Q: What are the target and the starting design?

A: The target is an ArsR family transcriptional regulator from Nocardioidaceae: MHDPEHQRAADFFRTLGHPTRMRILELLAVRDHAVHEMLEALDAEPSNLSHQLAVLRRAGLVASRRQDGEVVYSATVPEASKLVAAARAIVGDLSGRGRA

The starting antibody Fv is: VH: EVQLQESGPSLVKPSQTLSLTCSVTGDSITIYKYSWIRKFPGNKLEYMGYIIDGGKTYYHPSLKSRISITRDTSKNQYYLQLNSVTTEDTATYYCASSVEYVWGAGTTVTVSS VL: DIVLTQSPATLSVTPGDSVSLSCRASQSVSDFLHWYQQKSHESPRLLIKYASTLLSGIPSRFSGSGSGTDFTLSINSVETEDFGMYFCQQKNSKPYTFGGGTKLEIK

Predicted complex (target, then binder):
């Protein structure tokens, strides 16, 4: 019997399955960032960053607000950054098993 | 308050490699872009490239065959290496923090035989 | 490459004058245009980010305007410490480029 909850979780992982979106979630887990600050933390063009933020915003993982004439983003789901950290740890372990 | 300071030789011979160090205090170099920029005689500025989180780099296309930007996060330093220099590489070299908008004092490098 | 053309190349003024410096881009850079000041024997200092946002600690006599291709840096009532070079920079598209500069000098 297939569980709809697993399908929703799979869809959520697809949303996280982009390097720029993972990096955005890591940045916002530390603190809120203006769009301009995120551009200085990413190897991304402004239009690409705008697209990735829109994907995350539609998924409900980030929210935006206006503050002092700037658009500022925040993480809405702190657990998402913990998933990114766990994924990085697992990938690091898998890569390390091949060396010694 | 972030401070950056360039160090390295002031004179390099043609065909040699120019190597510079940027020492950064007041901020970690691990998250945001840290850049190399040079100013030629005659006040022309050129953005040479940057290093960013994960050690990823960007280089100006005209320099890509000769430039390398690296870092040592344990020393909070990042480096410029420019191979096969000519007299046209004579410039003042700056390191800069992109997010803090702060530049180092600059170091003048002359390439001559 | 996006070419930034600054005009005039030199602007000679008396302290107290109000001035405008132009930066024109060969194609749109949206608002990803920054203004720097460089005085003799100093590093460049950012004055204005993103066309119009004044950095903290920069005197309010400085302002920036424009978007797309046409940008202006304005200085109301120039003071003696304002003399030096002014550069615009775009960071909309790689390679990031600078204008040729405007020298602000005492008349």
């Amino acid at each position: 019997m297939h569980d709809p909850e697993h399908q929703r979780a799979a869809d959520f992982f697809r949303t996280l399955g982009h390097p720029t979106r993972m990096r955005i979630l890591e940045l916002l887990a530390v603190r809120d960032h203006a769009v301009h600050e995120m551009l200085e933390a990413l190897d991304a063009e402004p239009s690409n960053l705008s697209h990735q933020l829109a994907v995350l915003r539609r998924a409900g993982l980030v929210a935006s607000r206006r503050q002092d004439g700037e658009v500022v983003y925040s993480a809405t789901v702190p657990e998402a950054s913990k998933l990114v950290a766990a994924a990085r740890a697992i990938v690091g372990d898998l890569s390390g098993r091949g060396r010694a | 308050e972030v401070q950056l300071q360039e160090s390295g030789p002031s004179l390099v011979k043609p065909s040699q490699t120019l190597s510079l160090t940027c020492s950064v205090t007041g901020d970690s170099i691990t998250i945001y872009k840290y850049s190399w920029i040079r100013k030629f005689p005659g006040n022309k500025l050129e953005y040479m490239g940057y290093i960013i989180d994960g050690g990823k780099t960007y280089y100006h296309p005209s320099l890509k065959s000769r430039i390398s930007i690296t870092r040592d996060t344990s020393k909070n330093q990042y480096y410029l290496q420019l191979n096969s220099v000519t007299t046209e590489d004579t410039a003042t070299y700056y390191c800069a923090s992109s997010v803090e908008y702060v530049w180092g004092a600059g170091t003048t490098v002359t390439v001559s035989s | 490459d996006i070419v930034l053309t600054q005009s005039p190349a030199t602007l000679s003024v008396t302290p107290g004058d109000s001035v405008s410096l132009s930066c024109r881009a060969s194609q749109s850079v949206s608002d990803f245009l920054h203004w720097y000041q460089q005085k003799s024997h100093e590093s460049p200092r950012l004055l204005i980010k993103y066309a119009s946002t004044l950095l903290s600690g920069i005197p309010s006599r400085f302002s920036g305007s424009g978007s797309g291709t046409d940008f202006t840096l304005s200085i109301n009532s120039v003071e003696t410490e304002d003399f030096g070079m002014y550069f615009c920079q775009q960071k909309n598209s790689k390679p990031y480029t600078f204008g040729g500069g405007t020298k602000l000098e005492i008349k």

Numbering runs sequentially along each chain. All structures and outcomes here are inferred from a prediction model, not measured.

Q: How does the antibody sit?

A: It covers the target helix carrying His36, Leu39, Glu40 and Ala41. Light-chain Lys91 forms a salt bridge with Glu40, while heavy-chain Tyr50 and light-chain Lys94 hold Asp43 in the following loop. Heavy-chain Tyr32 and Asp53 reach the target's Arg31 and Arg23, respectively.

Q: What happens with heavy-chain Y50R and I52Y plus light-chain Y50S and K94H?

A: The mutant greatly underperforms in silico and cannot be placed reliably. The original residues supply two bonds to target Asp43 and contacts with His36, Ala41 and Leu42, so several supports change at once. The starting design remains the parent.

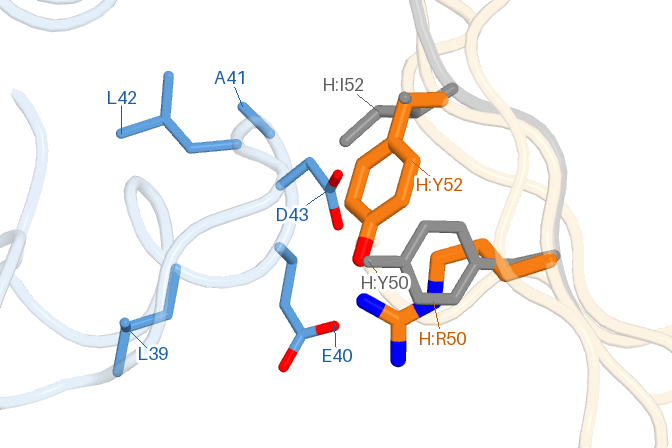
Heavy-chain I52Y and Y50R overlaid on the earlier pose near Leu39 to Asp43, with old side chains gray, new ones orange and target residues blue. Here and below, any dashes link polar atoms that lie close in one sampled model; the text follows the consensus of the predictions, so the two can differ.

Q: And heavy-chain Y58V with light-chain Y50I?

A: The modelled interaction gets stronger, making this the parent. In CDR-H2, Val58 grazes target Asp43, where tyrosine had no steady contact. In CDR-L2, Ile50 rests against target His36, as tyrosine did. These small differences do not explain the gain.

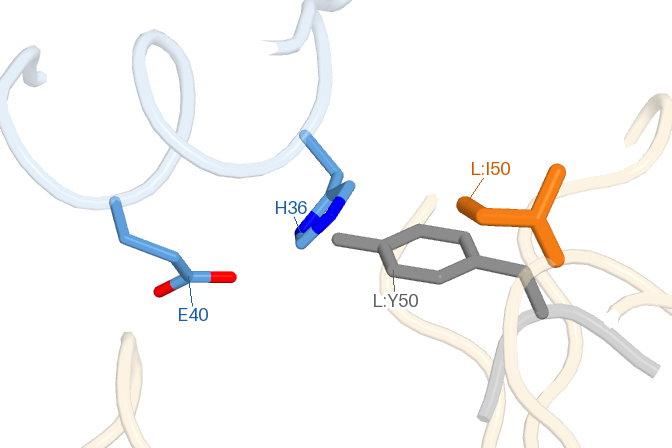
Light-chain Y50I beside target His36 and Glu40.

Q: What about reverting with light-chain I50Y alone?

A: This is expected to hurt badly. Ile50's contact with target His36 gives way to an uncertain placement. Isoleucine therefore matters in this background, for reasons the contacts leave unclear, and it stays.

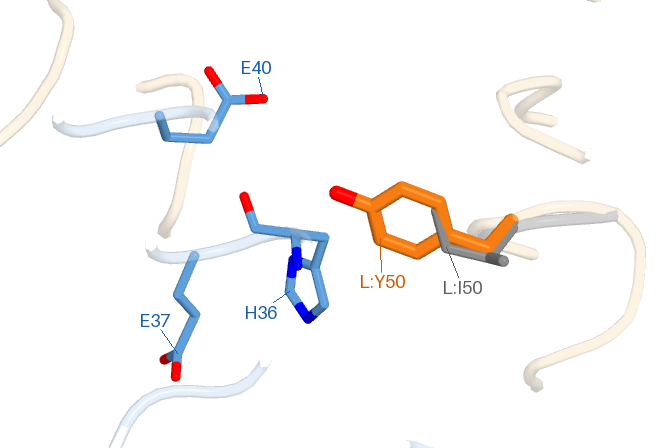
Light-chain I50Y overlaid on the earlier pose near target His36, Glu37 and Glu40.

Q: How does heavy-chain Y32R fare?

A: It is far inferior by the score. This CDR-H1 tyrosine hydrogen-bonds to target Arg31 and His33 and lies against Glu40 and Ala41. Arginine yields no dependable arrangement, perhaps because it lacks the ring and brings positive charge near Arg31.

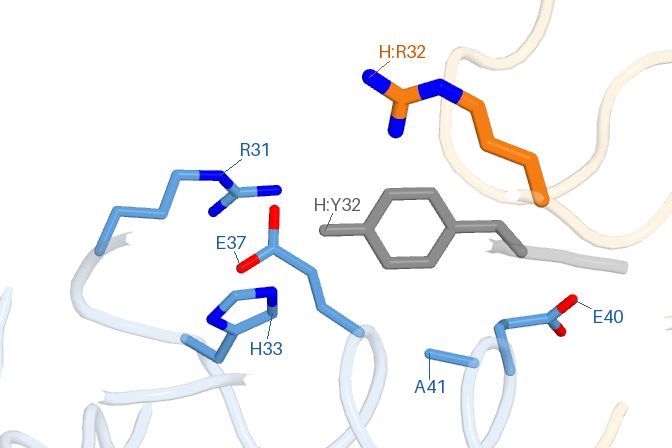
Heavy-chain Y32R with target Arg31, His33, Glu37, Glu40 and Ala41.

Q: And heavy-chain Y50I?

A: By the model, it is much less likely to bind, and its position is unresolved. The CDR-H2 tyrosine donates a hydrogen bond to target Asp43, which isoleucine cannot do.

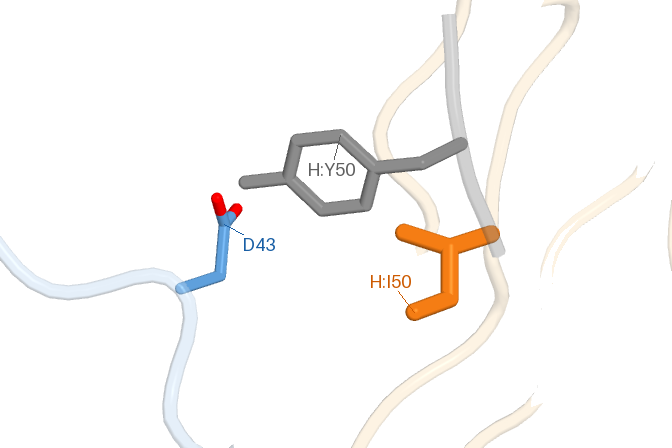
Heavy-chain Y50I near target Asp43.

Q: What does heavy-chain K33A do?

A: The modelled interaction gets much weaker, with no settled complex. Lys33 in CDR-H1 touches target Glu40 and hydrogen-bonds to the backbones of Leu39 and Glu40. Alanine could keep the backbone-to-backbone bond with Glu40, so the missing side chain probably matters.

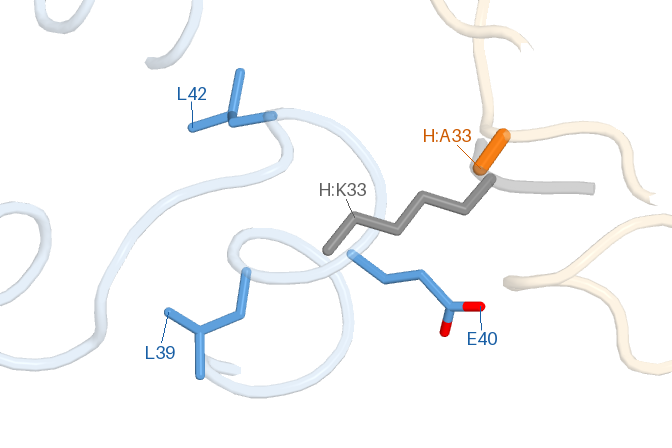
Heavy-chain K33A with target Leu39, Glu40 and Leu42.

Q: What about light-chain K49T with K91H?

A: The pair underperforms severely in silico, leaving the placement uncertain. Framework Lys49 touches target His36 and pairs with Glu70, while Lys91 in CDR-L3 pairs with Glu40. Both positive charges go together, so neither can be singled out.

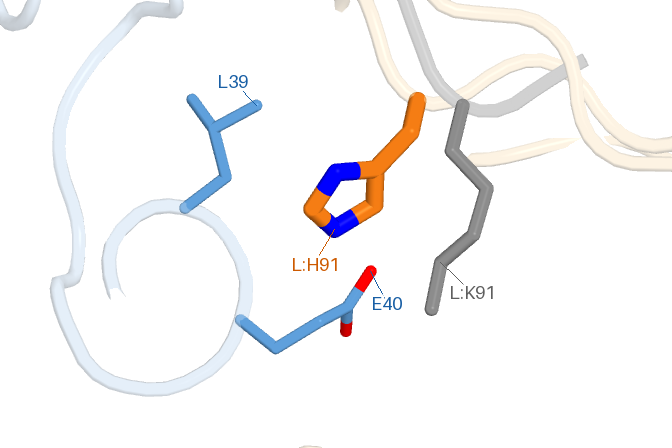
Light-chain K91H near target Leu39 and Glu40.

Q: And heavy-chain Y101K with light-chain T53I?

A: These mutations are expected to hurt greatly, and no trustworthy complex emerges. Tyr101 in CDR-H3 leans on and hydrogen-bonds to target His36, whereas Thr53 only skims Asp68 to Glu70. Losing the tyrosine may cost more, but it is not isolated.

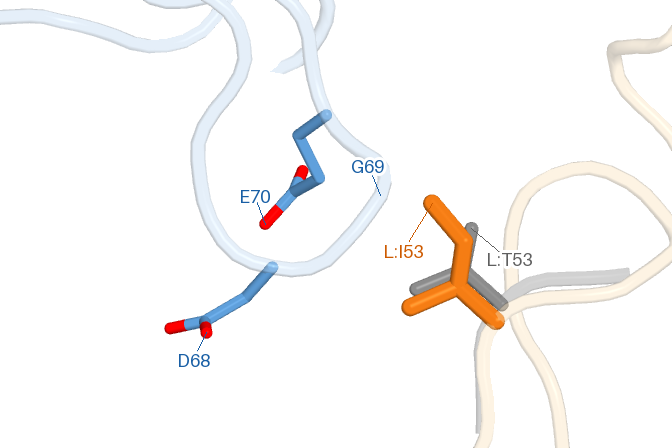
Light-chain T53I near target Asp68, Gly69 and Glu70.

Q: How does heavy-chain Y50G do?

A: It is far inferior by the score, without a reliable placement. Glycine, like isoleucine, cannot replace the tyrosine's bond to target Asp43, and it removes the ring's bulk too.

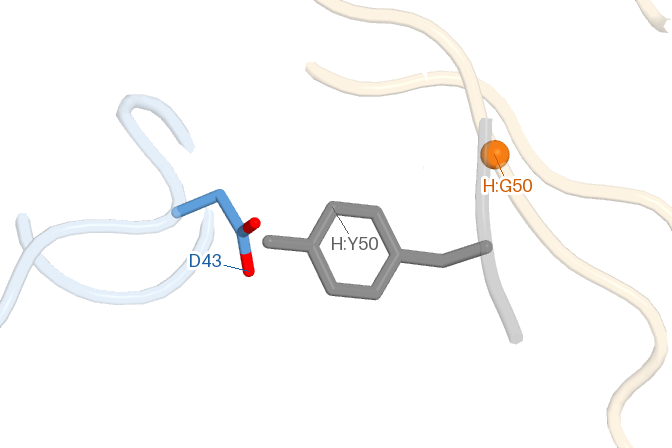
Heavy-chain Y50G beside target Asp43.

Q: What of heavy-chain I31R and Y50M with light-chain F32Q and S93K?

A: Binding becomes much less likely, by the model, and the arrangement is unclear. In the parent, Ile31 brushes target Arg23 and Leu27, Ser93 brushes Glu45, and Phe32 covers Leu39 and Pro46. Losing Tyr50's bond to Asp43 might alone account for the drop.

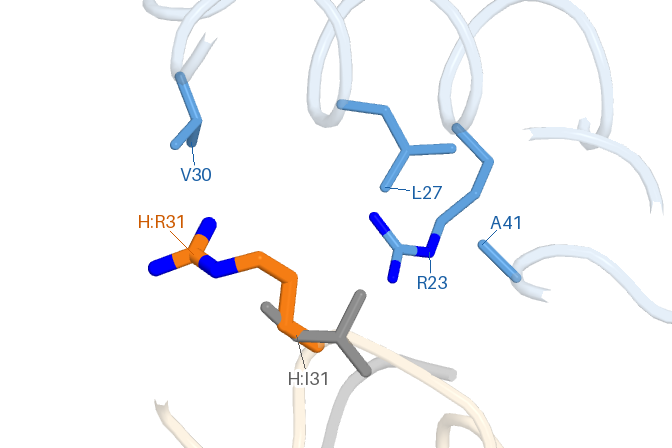
Heavy-chain I31R with target Arg23, Leu27, Val30 and Ala41.

Q: And heavy-chain I31R with Y50D?

A: The mutant falls far short of the parent in silico and finds no definite position. Aspartate would offer target Asp43 a like charge instead of a hydrogen bond, and arginine might repel target Arg23. Either could contribute.

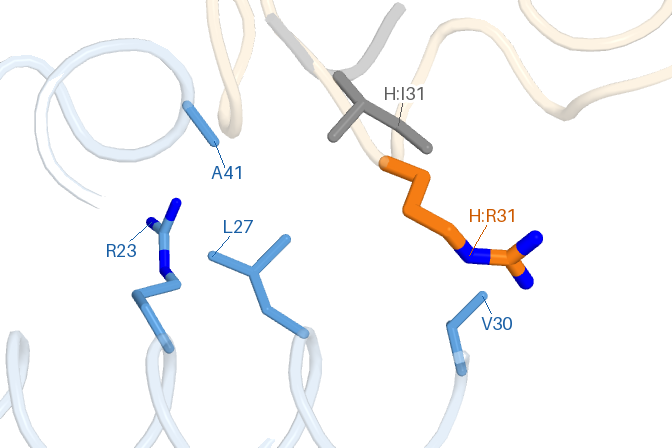
Heavy-chain I31R near target Arg23, Leu27, Val30 and Ala41.

Q: What about heavy-chain D53Q and V99G with light-chain I50Y and K91L?

A: The modelled interaction gets weaker, and the pose shifts. Gln53 loses the salt bridge to target Arg23 but hydrogen-bonds to Glu26. Gly99 trades contact with Glu37 for a backbone bond to Arg31. Light-chain Tyr50 adds bonds to Glu40 and the His36 backbone, while Leu91 only grazes Glu40. The new bonds apparently do not offset the losses, so the parent stays.

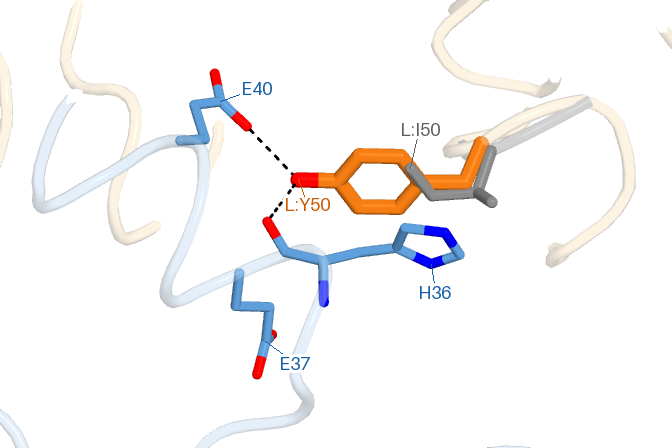
Light-chain I50Y near target His36, Glu37 and Glu40, with the old binder overlaid on the new pose.

Q: And heavy-chain I52L with D53P?

A: A large loss is expected, with the placement in doubt. These CDR-H2 residues normally contact target Ala41 and Leu42 and pair with Arg23. Proline removes the charge and may distort the loop, though leucine's share is unknown.

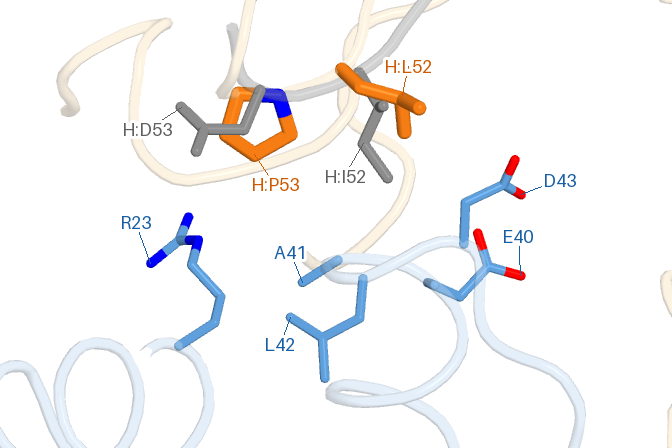
Heavy-chain I52L and D53P with target Arg23 and Glu40 to Asp43.

Q: How about heavy-chain I31Y with K33R?

A: It greatly underperforms in silico and has no dependable pose. Ile31's contacts are light, whereas Lys33 bonds to the target backbone at Leu39 and Glu40. Arginine keeps the charge, but either larger side chain might crowd the site.

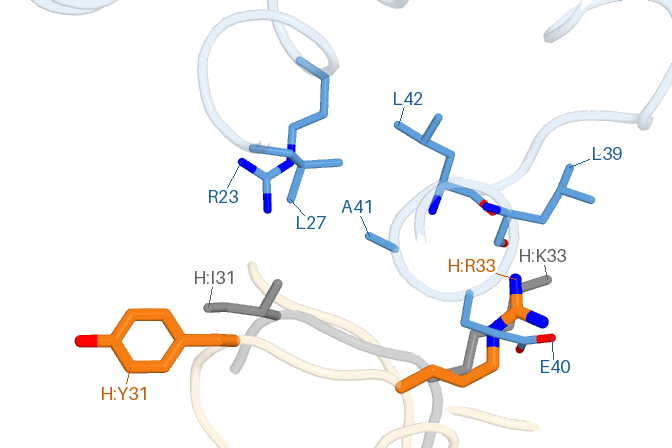
Heavy-chain K33R and I31Y overlaid on the earlier pose near target Arg23, Leu27 and Leu39 to Leu42.

Q: What does light-chain F32W do?

A: It outperforms the parent in silico and replaces it. In CDR-L1, phenylalanine touches target Leu39 and Pro46, while tryptophan spans His36, Leu39 and Glu40, so the broader ring seems to suit the helix face. Heavy-chain Lys33 also trades its Leu39 bond for a salt bridge to Asp43, and heavy-chain Tyr32 loses its Arg31 bond but reaches Leu27.

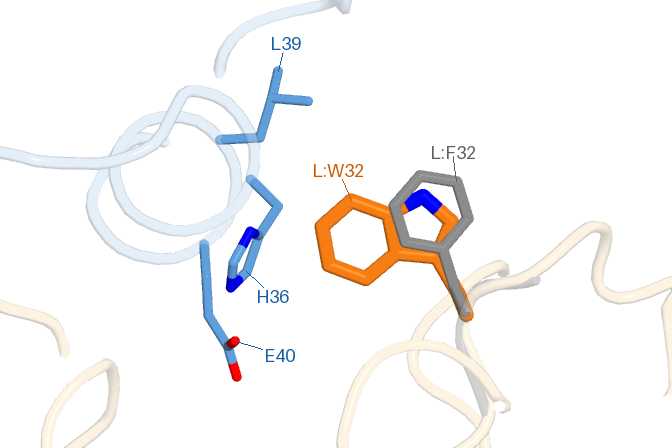
Light-chain F32W near target His36, Leu39 and Glu40, with the old binder overlaid on the new pose.

Q: And heavy-chain I52N, D53H and Y101H with light-chain I50Y?

A: This mutant is superior by the score and becomes the parent. His53 still touches target Arg23, giving up salt bridges to Arg23 and Arg88 but also a like-charge encounter with Glu26. Asn52 skims Asp43 as isoleucine did. His101 loses tyrosine's bond to Glu40, while light-chain Tyr50 gains one. No single mutation earns the credit, but light-chain Tyr50 evidently suits some backgrounds.

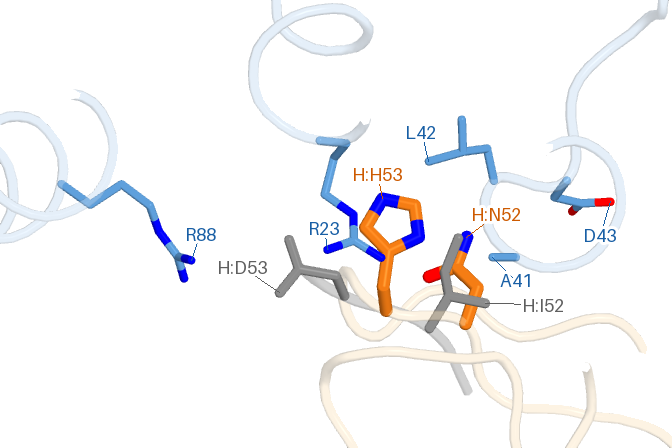
Heavy-chain D53H and I52N with target Arg23, Ala41, Leu42, Asp43 and Arg88.

Q: What does heavy-chain Y32R do in this parent?

A: The modelled interaction gets far weaker, and the placement becomes unreliable. Here tyrosine lies against target Leu27 and Ala41 and bonds to His33. Arginine's poor showing in both backgrounds suggests a need for the ring.

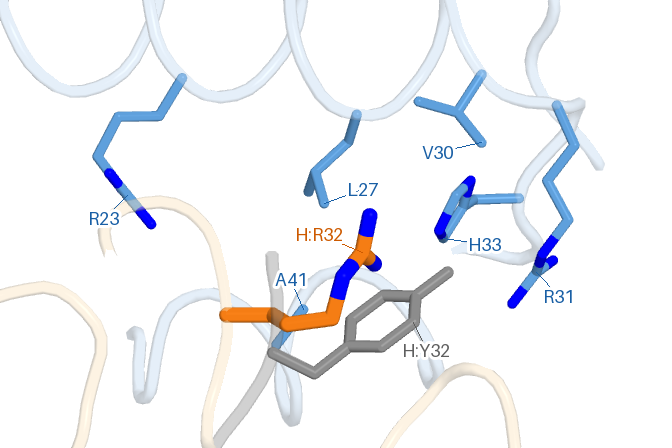
Heavy-chain Y32R among target Arg23, Leu27, Val30, Arg31, His33 and Ala41.

Q: And light-chain K91I?

A: It is more likely to bind, by the model, and is kept. Isoleucine rests against target Glu40 in place of a salt bridge, and Glu40 gains hydrogen bonds from heavy-chain His101 and the Val99 backbone. These may compensate for the lost charge. The earlier histidine and leucine came with other mutations, so they are not direct comparisons.

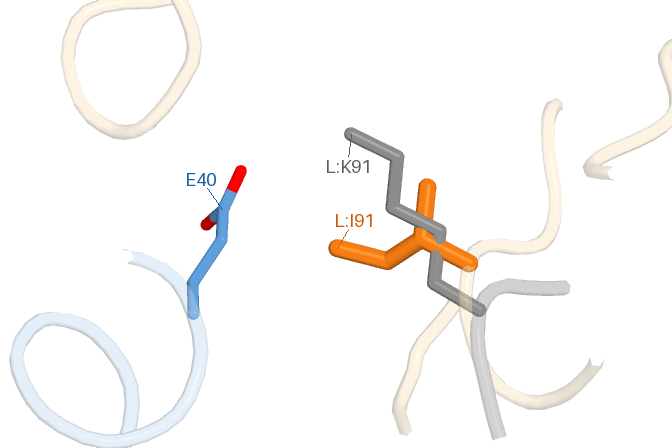
Light-chain K91I beside target Glu40.

Q: Which design is best overall?

A: This K91I mutant, which far outperforms the start in silico and has a confidently predicted interface. It also carries heavy-chain I52N, D53H, Y58V and Y101H and light-chain F32W.

Its sequence is: VH: EVQLQESGPSLVKPSQTLSLTCSVTGDSITIYKYSWIRKFPGNKLEYMGYINHGGKTVYHPSLKSRISITRDTSKNQYYLQLNSVTTEDTATYYCASSVEHVWGAGTTVTVSS VL: DIVLTQSPATLSVTPGDSVSLSCRASQSVSDWLHWYQQKSHESPRLLIKYASTLLSGIPSRFSGSGSGTDFTLSINSVETEDFGMYFCQQINSKPYTFGGGTKLEIK

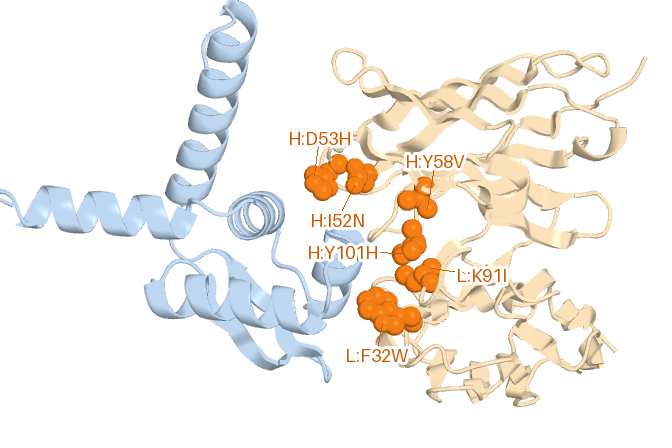
The final complex, with the target pale blue, the binder pale orange and side chains that differ from the start as orange spheres.

Q: What does this target want from a binder?

A: The predictions favor aromatic rings around the helix: light-chain Trp32 on target His36 and Leu39, and heavy-chain Tyr32 on Leu27, His33 and Ala41. Target Asp43 is served by hydrogen-bond donors and positive charges, namely heavy-chain Tyr50 and Lys33 and light-chain Lys94. Target Glu40 can do without a salt bridge when light-chain Ile91 lies against it and heavy-chain His101 and light-chain Tyr50 supply hydrogen bonds.

The predictions disfavor replacing heavy-chain Tyr50, shortening heavy-chain Lys33 to alanine, or putting arginine at heavy-chain position 32. Whether light-chain position 50 should be isoleucine or tyrosine depends on the rest of the design.